# An antibody Fv against the co-chaperone DjlA N-terminal domain-containing protein

Target, from Cyanobacteriota: MTDREAFAAVALAAVACDGTLGRDEAHALRRQLEYRSLYCNSSEAEMGKLFDQLLTIMREHGVDGLIDRALPLLNVVQKESALAVAAHLVHADRTVTEDEKTFLQRLAASLDLPNGEASMIVRAIEALNRDSLGD

Starting design, VH and VL each numbered sequentially: VH: EVQLVESGGGLVQPGGSLRLSCAASGFTVSSSSIHWVRQAPGKGLEWVAVVSLKRGIINYADSVKGRFTISADTSKNTAYLQMNSLRAEDTAVYYCSRGPESLSTLVMYWGQGTLVTVSS VL: DIQMTQSPSSLSASVGDRVTITCRASQDILDLLAWYQQKPGKAPKLLIYSASTLQSGVPSRFSGSRSGTDFTLTISSLQPEDFATYYCQQLYGTPTPWTFGQGTKVEIK

Predicted complex (target, then binder):
Amino acid sequence: MTDREAFAAVALAAVACDGTLGRDEAHALRRQLEYRSLYCNSSEAEMGKLFDQLLTIMREHGVDGLIDRALPLLNVVQKESALAVAAHLVHADRTVTEDEKTFLQRLAASLDLPNGEASMIVRAIEALNRDSLGD
Amino acid sequence: EVQLVESGGGLVQPGGSLRLSCAASGFTVSSSSIHWVRQAPGKGLEWVAVVSLKRGIINYADSVKGRFTISADTSKNTAYLQMNSLRAEDTAVYYCSRGPESLSTLVMYWGQGTLVTVSS
Amino acid sequence: DIQMTQSPSSLSASVGDRVTITCRASQDILDLLAWYQQKPGKAPKLLIYSASTLQSGVPSRFSGSRSGTDFTLTISSLQPEDFATYYCQQLYGTPTPWTFGQGTKVEIK
Repeated sequence: MTDREAFAAVALAAVACDGTLGRDEAHALRRQLEYRSLYCNSSEAEMGKLFDQLLTIMREHGVDGLIDRALPLLNVVQKESALAVAAHLVHADRTVTEDEKTFLQRLAASLDLPNGEASMIVRAIEALNRDSLGD
Repeated sequence: EVQLVESGGGLVQPGGSLRLSCAASGFTVSSSSIHWVRQAPGKGLEWVAVVSLKRGIINYADSVKGRFTISADTSKNTAYLQMNSLRAEDTAVYYCSRGPESLSTLVMYWGQGTLVTVSS
Repeated sequence: DIQMTQSPSSLSASVGDRVTITCRASQDILDLLAWYQQKPGKAPKLLIYSASTLQSGVPSRFSGSRSGTDFTLTISSLQPEDFATYYCQQLYGTPTPWTFGQGTKVEIK
């Protein structure tokens, strides 16, 4: 597994933990990845093949197996960005399930980012995705 | 069904050694973190040590560092706590527990505990 | 290390009382906090995980909440079987230590 595959694996886990990737989830995932240097020269077909390969790993080994394979291939800077992307994808419809919350918080804790940085990223993306109301 | 069974507790003199075992079933020690937590009589819970083979992590509480060694044997699906240079304050019930390694769960599983008494 | 400051250290209450126990974390631990009940001679029993999620088989009179780094366990109407010692534990640290609060002994009045 390359860092290109690993970064995408973290993002894909946020939207496809049941092993399926719907059309809306695939579109959201591509929008988060397509402009980045690791993916900007990939065709839609190549991105689809990448997602299919990662989904195969997830179906065979579970979301934990996919993430366990991915995290050692990412440096601190990539882990920060991957966490922010995963958090944003979890918040995409502004309704976060308990399973999505658990996934995100365990991912944040498992990254071993310096002093409170993982919590700060999670909180920042939470704030980004709030409604405009004062409640 | 996840189960953890501690053994190897007993009476030992100060300065002595004892090895505790934690036999795991319903999961593999190679894919989970195994923790030791102790409770002195009438006192609170104190975390002691962790091993995670998957992550290559071993860590200890300051109170036991240099005296205790945690390990795991994947062929026996068992974790161990080697306790050396035992002191009276090490008297406690020792629990082994499985950490929440899954991204979908936040629970620890606990054994029933084994009593270690350090006394003359 | 992440310190958990639990209060009170003990309390006396009657059957039917509302009981509140608090833990404060020394840093932001998200919702990665568990509450345990322990009776003498027994291993700790999980009540609540993820700050507010009730473990299967635990009565609905138990609830948990978070405000910032402050966590609360509430027993809405204390029952005779609830007289025990209660602990919080943070599960944020990786690799650990996953530290505990000092405990709260709930005694019959």

All structures and outcomes here are computed predictions, with nothing measured in a lab.

## CDR-L1 and the VH loops

Q: Round 1 puts lysine in place of VH Arg55, which grazes target Ser110, and leucine in place of VL Asp31, which salt-bridges target Lys101 and hydrogen-bonds to Gln105. What does this do to binding?

A: Predicted binding becomes far weaker, with no reliable pose. Leucine cannot reproduce aspartate's polar side-chain bonds, a likely cost.

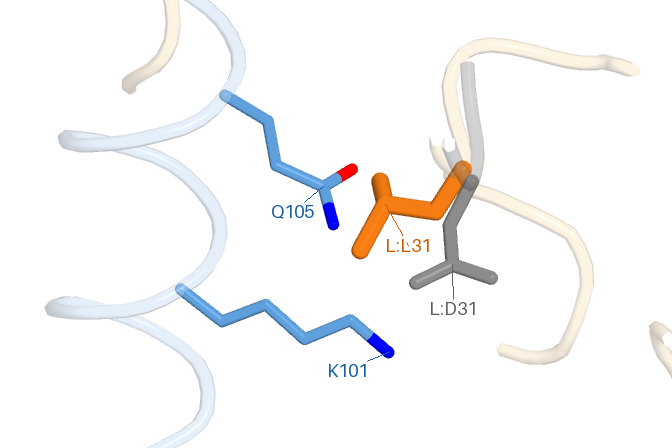
Leucine (orange) in place of VL Asp31 (gray) near target Lys101 and Gln105 (blue), overlaid on the earlier pose. In every panel, a dashed line is a polar contact in that particular model; the text counts only contacts that most of the models share.

Q: Round 2 tries arginine in place of VH Ser102, serine in place of VH Thr105 and threonine in place of VL Leu30. Ser102 hydrogen-bonds to target Asp64, Thr105 brushes Arg106, and Leu30 rests against Gln105, Ser119 and Val122. Should I expect a boost?

A: No, expect a steep decline. The pose becomes uncertain; arginine may be too bulky, or threonine too short.

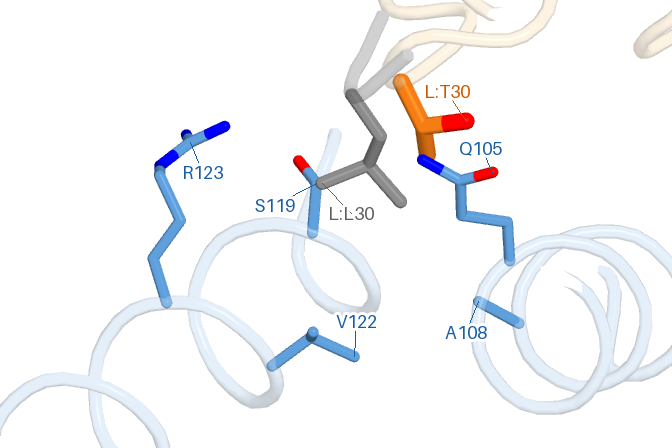
Threonine in place of VL Leu30, with target Gln105, Ser119 and Val122.

## CDR-H3 and its VL partners

Q: Round 3 puts phenylalanine in place of both VH Leu103, which lies against target Ile67, Phe103 and Arg106, and VL Tyr92, which hydrogen-bonds to target Ser119. Would that make the binder better?

A: Probably, yes, and this becomes the working design. VH Phe103 keeps leucine's contacts, including a backbone hydrogen bond to target Asp64, and also reaches Val63 and Leu107. VL Phe92 trades its hydrogen bond for contact with target Ala109. Both rings plausibly suit these largely nonpolar surfaces, though neither is tested alone.

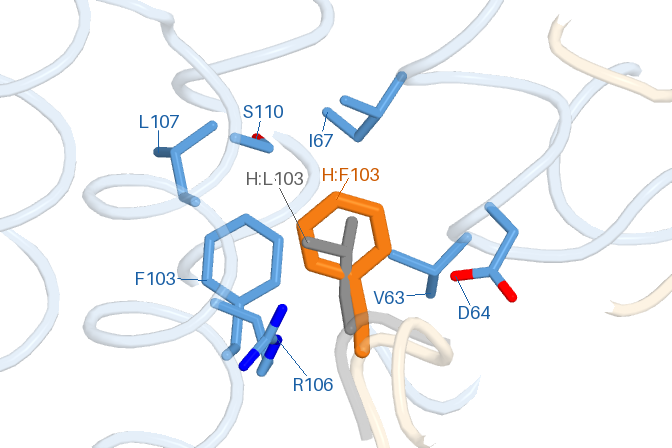
Phenylalanine in place of VH Leu103, with target Val63, Ile67, Phe103 and Leu107.

Q: Round 4 tries leucine in place of VH Phe103, which fills that patch, with leucine in place of VH Gly99 and aspartate in place of VH Met108, both off the interface. Good idea or bad for binding?

A: Bad; predicted binding drops. VH Leu103 touches only target Asp64 and Arg106, while VH Leu106 and VL Leu91 lose their contacts. The other replacements still miss the target but may distort the loop.

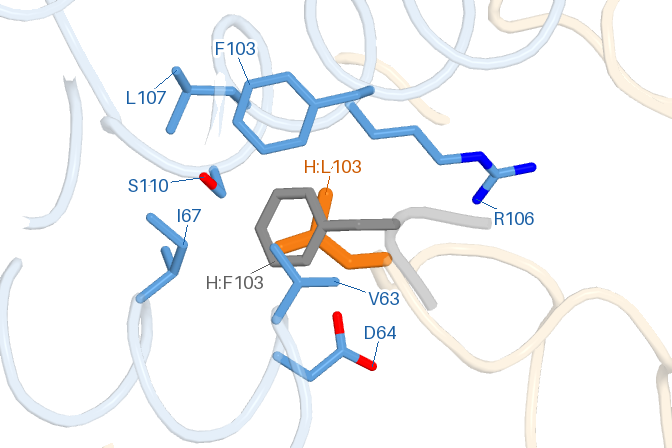
Leucine in place of VH Phe103, with target Asp64, Ile67 and Arg106.

Q: Round 5 puts tyrosine in place of the same VH Phe103 and alanine in place of VL Leu32, which leans on target Gln105. Would this hurt the binder's grip?

A: Yes, it is predicted to weaken greatly. Tyrosine keeps most of the packing and hydrogen-bonds to target Asp68, and CDR-L2 gains bonds to Glu98 and Lys101. But alanine hardly reaches Gln105, and hydrogen bonds from VL Asp31 to Gln105 and VL Leu91 to Arg106 disappear. The new bonds apparently cannot compensate.

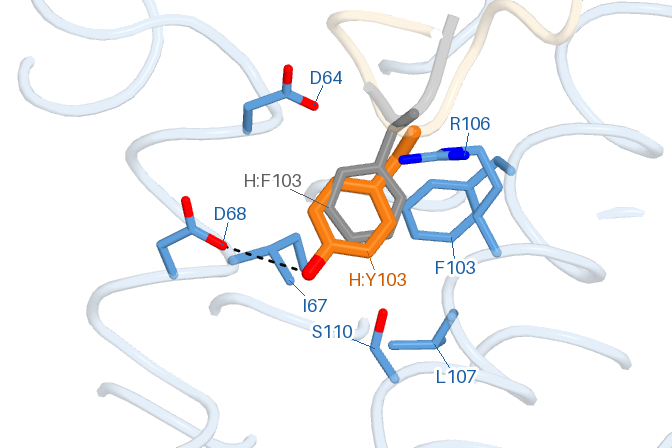
Tyrosine in place of VH Phe103, with target Ile67, Asp68 and Arg106.

## The salt bridges and CDR-L3

Q: Round 6 tries serine in place of VH Lys54, glutamate in place of VL Asp31 and phenylalanine in place of VL Leu91. The old residues bond to target Asp68, to Lys101 and Gln105, and to Arg106, respectively. How does binding respond?

A: It becomes much weaker in the prediction, and no convincing pose emerges. Serine gives up a salt bridge, and glutamate, though still acidic, may be too long.

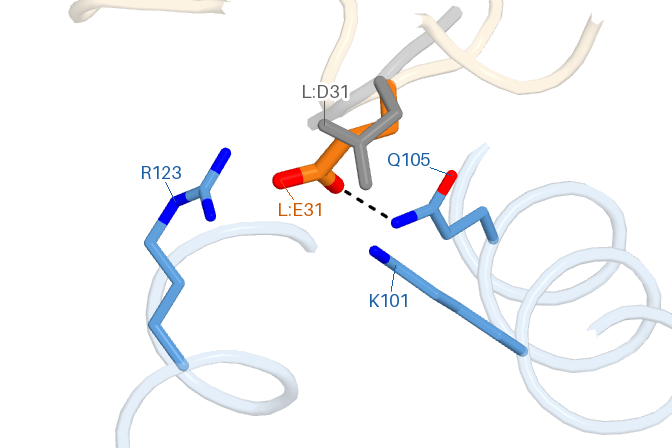
Glutamate in place of VL Asp31, with target Lys101 and Gln105.

Q: Round 7 puts arginine in place of VH Lys54, target Asp68's salt-bridge partner, and phenylalanine in place of VL Leu30, beside target Gln105, Ser119 and Val122. Should I expect stronger binding?

A: No, expect a decline. Arginine keeps the bridge and the ring adds target Ala108 and Arg123, but VL Asp28 loses its backbone hydrogen bond to Ser119, and VL Thr94 slips off Ser110. The ring may crowd its neighbours.

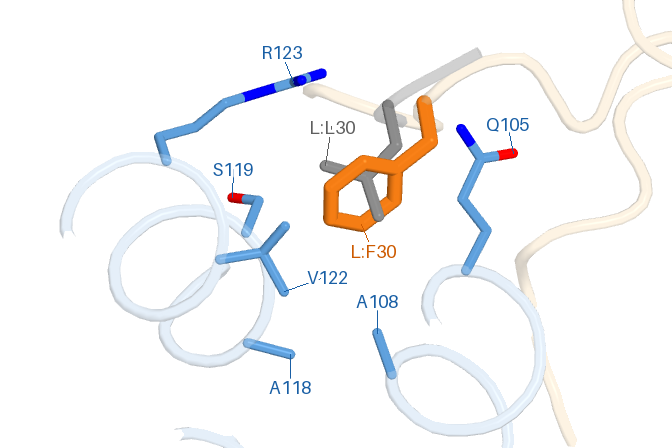
Phenylalanine in place of VL Leu30, with target Ala108, Ser119 and Arg123.

Q: Round 8 tries aspartate in place of VH Ser102, glutamine in place of VL Leu91 and tyrosine in place of VL Phe92. Ser102 now only skims target Asp64 and Arg106, Leu91 makes a backbone hydrogen bond to Arg106, and Phe92 touches Ala109. Would the binder improve?

A: Probably not; it looks worse. Tyrosine bonds to target Ser119 again, but glutamine loses the Arg106 bond, and aspartate sits near Asp64, where like charges probably repel.

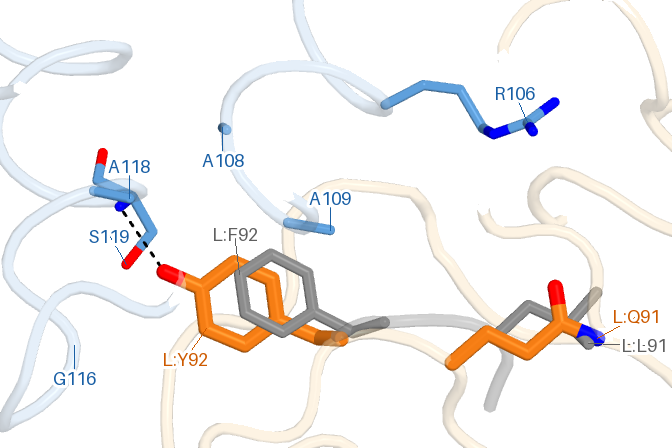
Tyrosine in place of VL Phe92 and glutamine in place of VL Leu91, with target Arg106, Ala109 and Ser119.

## The CDR-H3 tip and CDR-L1

Q: Round 9 puts glutamate in place of VH Phe103, phenylalanine in place of VL Leu30 and serine in place of VL Asp31, which contact the target around Ile67, Val122 and Lys101, respectively. Good idea or bad?

A: Bad; predicted binding plunges and the pose is unresolved. Glutamate would bring charge to a greasy patch beside target Asp64, while serine cannot salt-bridge Lys101.

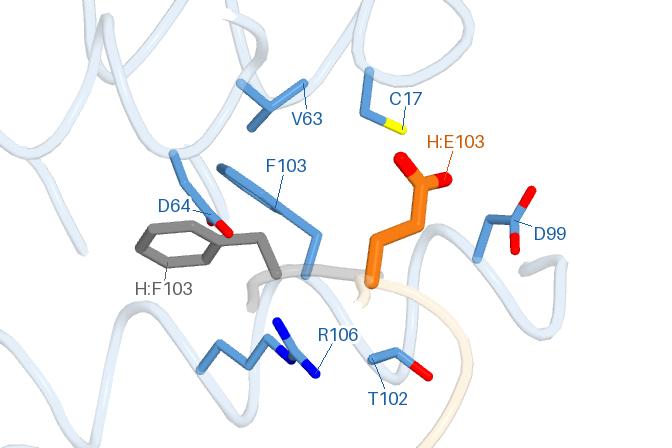
Glutamate in place of VH Phe103, with target Val63, Asp64 and Phe103.

Q: Round 10 repeats the replacements of VH Phe103 and VL Leu30, adding asparagine in place of VL Thr53, which has no lasting target contact. Would the grip suffer?

A: Yes, modelled binding weakens sharply, again without a dependable pose. Keeping VL Asp31 is no rescue, which casts suspicion on the repeated pair.

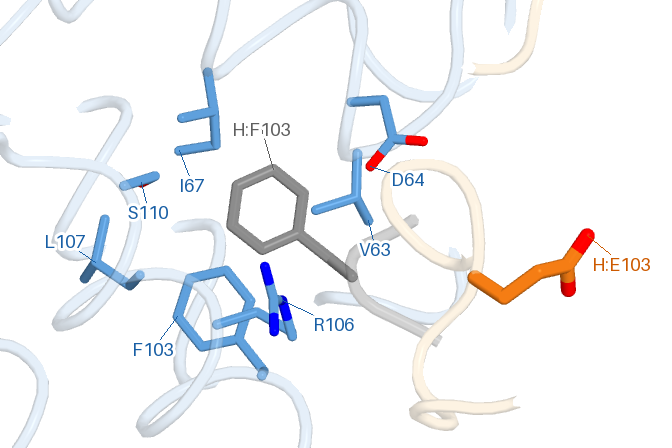
Glutamate in place of VH Phe103, overlaid on the earlier pose, with target Asp64, Ile67 and Leu107.

Q: Round 11 tries phenylalanine in place of VL Leu30 and valine in place of VL Leu32, both leucines touching target Gln105. What is the consequence for binding?

A: Predicted binding becomes far weaker, with no settled pose. The ring retains a pose in round 7, so shortening Leu32 probably adds to the damage.

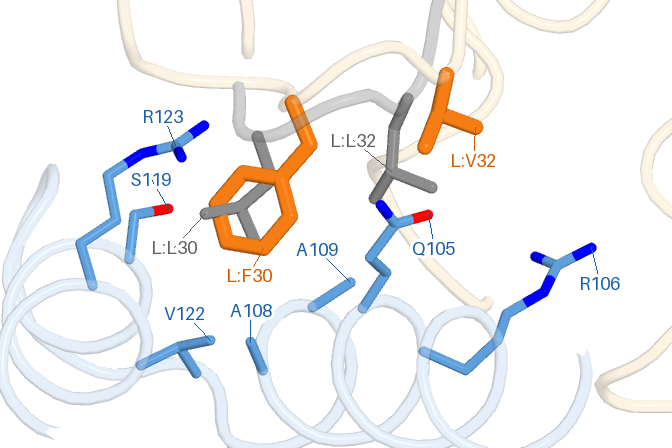
Phenylalanine in place of VL Leu30 and valine in place of VL Leu32, with target Gln105 and Val122.

Q: Round 12 puts glutamine in place of VL Asp28, which bonds to target Ser119 and Arg123, and serine in place of both VL Leu30 and Asp31, which flank target Gln105. Should I expect a gain?

A: No, expect a large decline. No trustworthy pose remains, plausibly because the loop sheds both acidic charges along with leucine's packing.

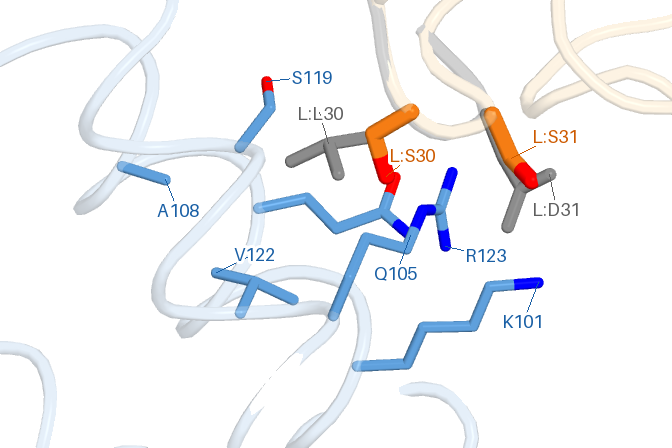
Serine in place of VL Leu30 and Asp31, overlaid on the earlier pose, with target Lys101, Gln105 and Val122.

## The rim and the core

Q: Round 13 tries lysine in place of VH Ser104, which grazes target Thr102, with asparagine in place of VL Thr53 and serine in place of VL Pro95, neither in steady contact. Would that make a better binder?

A: Probably, yes, and all three carry forward into the working design. VL Asn53 hydrogen-bonds to target Glu98 and VL Ser95 to Asp112, while VH Lys104 still only grazes Thr102. The gain may come from adding donors for acidic rim residues while sparing the core.

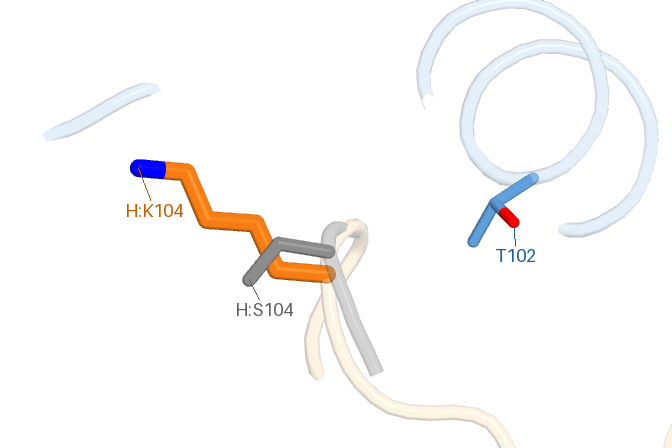
Lysine in place of VH Ser104, with target Thr102.

Q: Round 14 puts just glutamate in place of VH Phe103, from target Ile67's patch, and phenylalanine in place of VL Leu30, beside target Val122. Good idea or bad now?

A: Bad; predicted binding falls heavily, leaving no credible pose. Given the milder decline in round 7, glutamate is the likelier culprit.

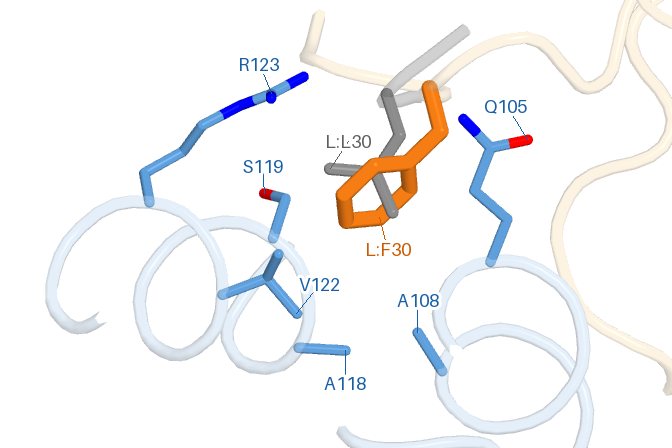
Phenylalanine in place of VL Leu30, with target Gln105, Ser119 and Val122.

Q: Round 15 tries tyrosine in place of VL Asp31, which holds target Lys101 and Gln105, and histidine in place of VL Leu32, also against Gln105. Would this loosen the grip?

A: Yes, greatly, by prediction, and the pose is unclear. The salt bridge is forfeited, and the rings may fit poorly around Gln105.

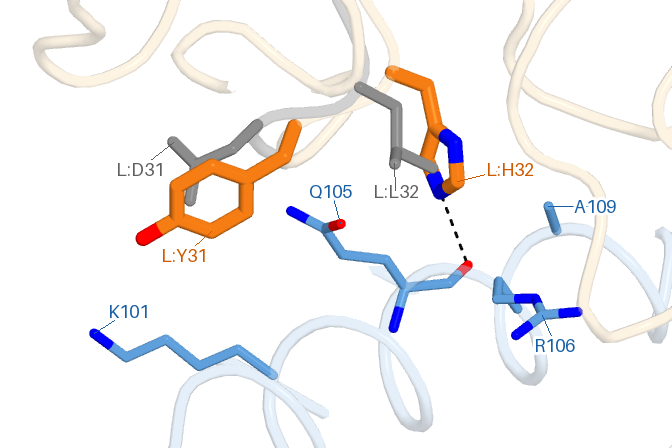
Tyrosine in place of VL Asp31 and histidine in place of VL Leu32, with target Lys101 and Gln105.

Q: Round 16 puts glycine in place of VH Lys54, proline in place of VH Leu106 and lysine in place of VL Thr94. Lys54 salt-bridges target Asp68, Leu106 touches Thr102, and Thr94 skims Ala109, Ser110 and Asp112. What happens to binding?

A: It is predicted to become far weaker. Glycine loses target Asp68, a likely cost, and lysine gains no bridge to Asp112. Proline still touches Thr102 but may strain the loop.

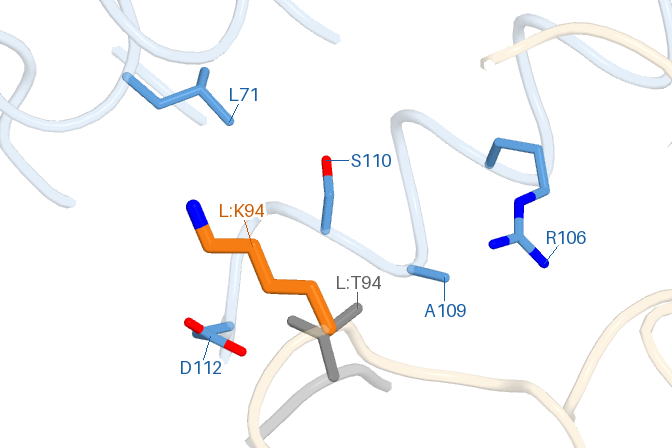
Lysine in place of VL Thr94, with target Ala109, Ser110 and Asp112.

## What the target wants

The best design comes from round 13 and includes round 3's replacements: VH: EVQLVESGGGLVQPGGSLRLSCAASGFTVSSSSIHWVRQAPGKGLEWVAVVSLKRGIINYADSVKGRFTISADTSKNTAYLQMNSLRAEDTAVYYCSRGPESFKTLVMYWGQGTLVTVSS VL: DIQMTQSPSSLSASVGDRVTITCRASQDILDLLAWYQQKPGKAPKLLIYSASNLQSGVPSRFSGSRSGTDFTLTISSLQPEDFATYYCQQLFGTSTPWTFGQGTKVEIK

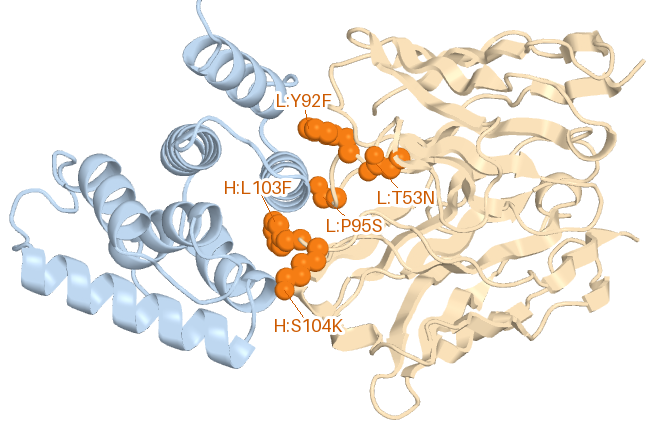
The final complex, target pale blue and binder pale orange, with changed side chains as orange spheres.

This design is predicted to outperform the start, with moderate confidence in its interface. Since replacements always come in groups, individual preferences are inferences.

The predictions favor phenylalanine at VH 103, against target Val63, Ile67, Phe103 and Leu107, with a small serine at VH 102 and lysine at VH 54 for target Asp68. In CDR-L1 they favor aspartates at 28 and 31 for target Arg123 and Lys101, and leucines at 30 and 32 around target Gln105. Elsewhere in VL, they favor Leu91 by target Arg106, Phe92 on Ala109, and small hydrogen-bond donors at 53 and 95 for Glu98 and Asp112.

They disfavor acidic side chains near target Asp64, giving up salt bridges, and resizing the CDR-L1 leucines. New contacts appear to help only when the established core stays in place.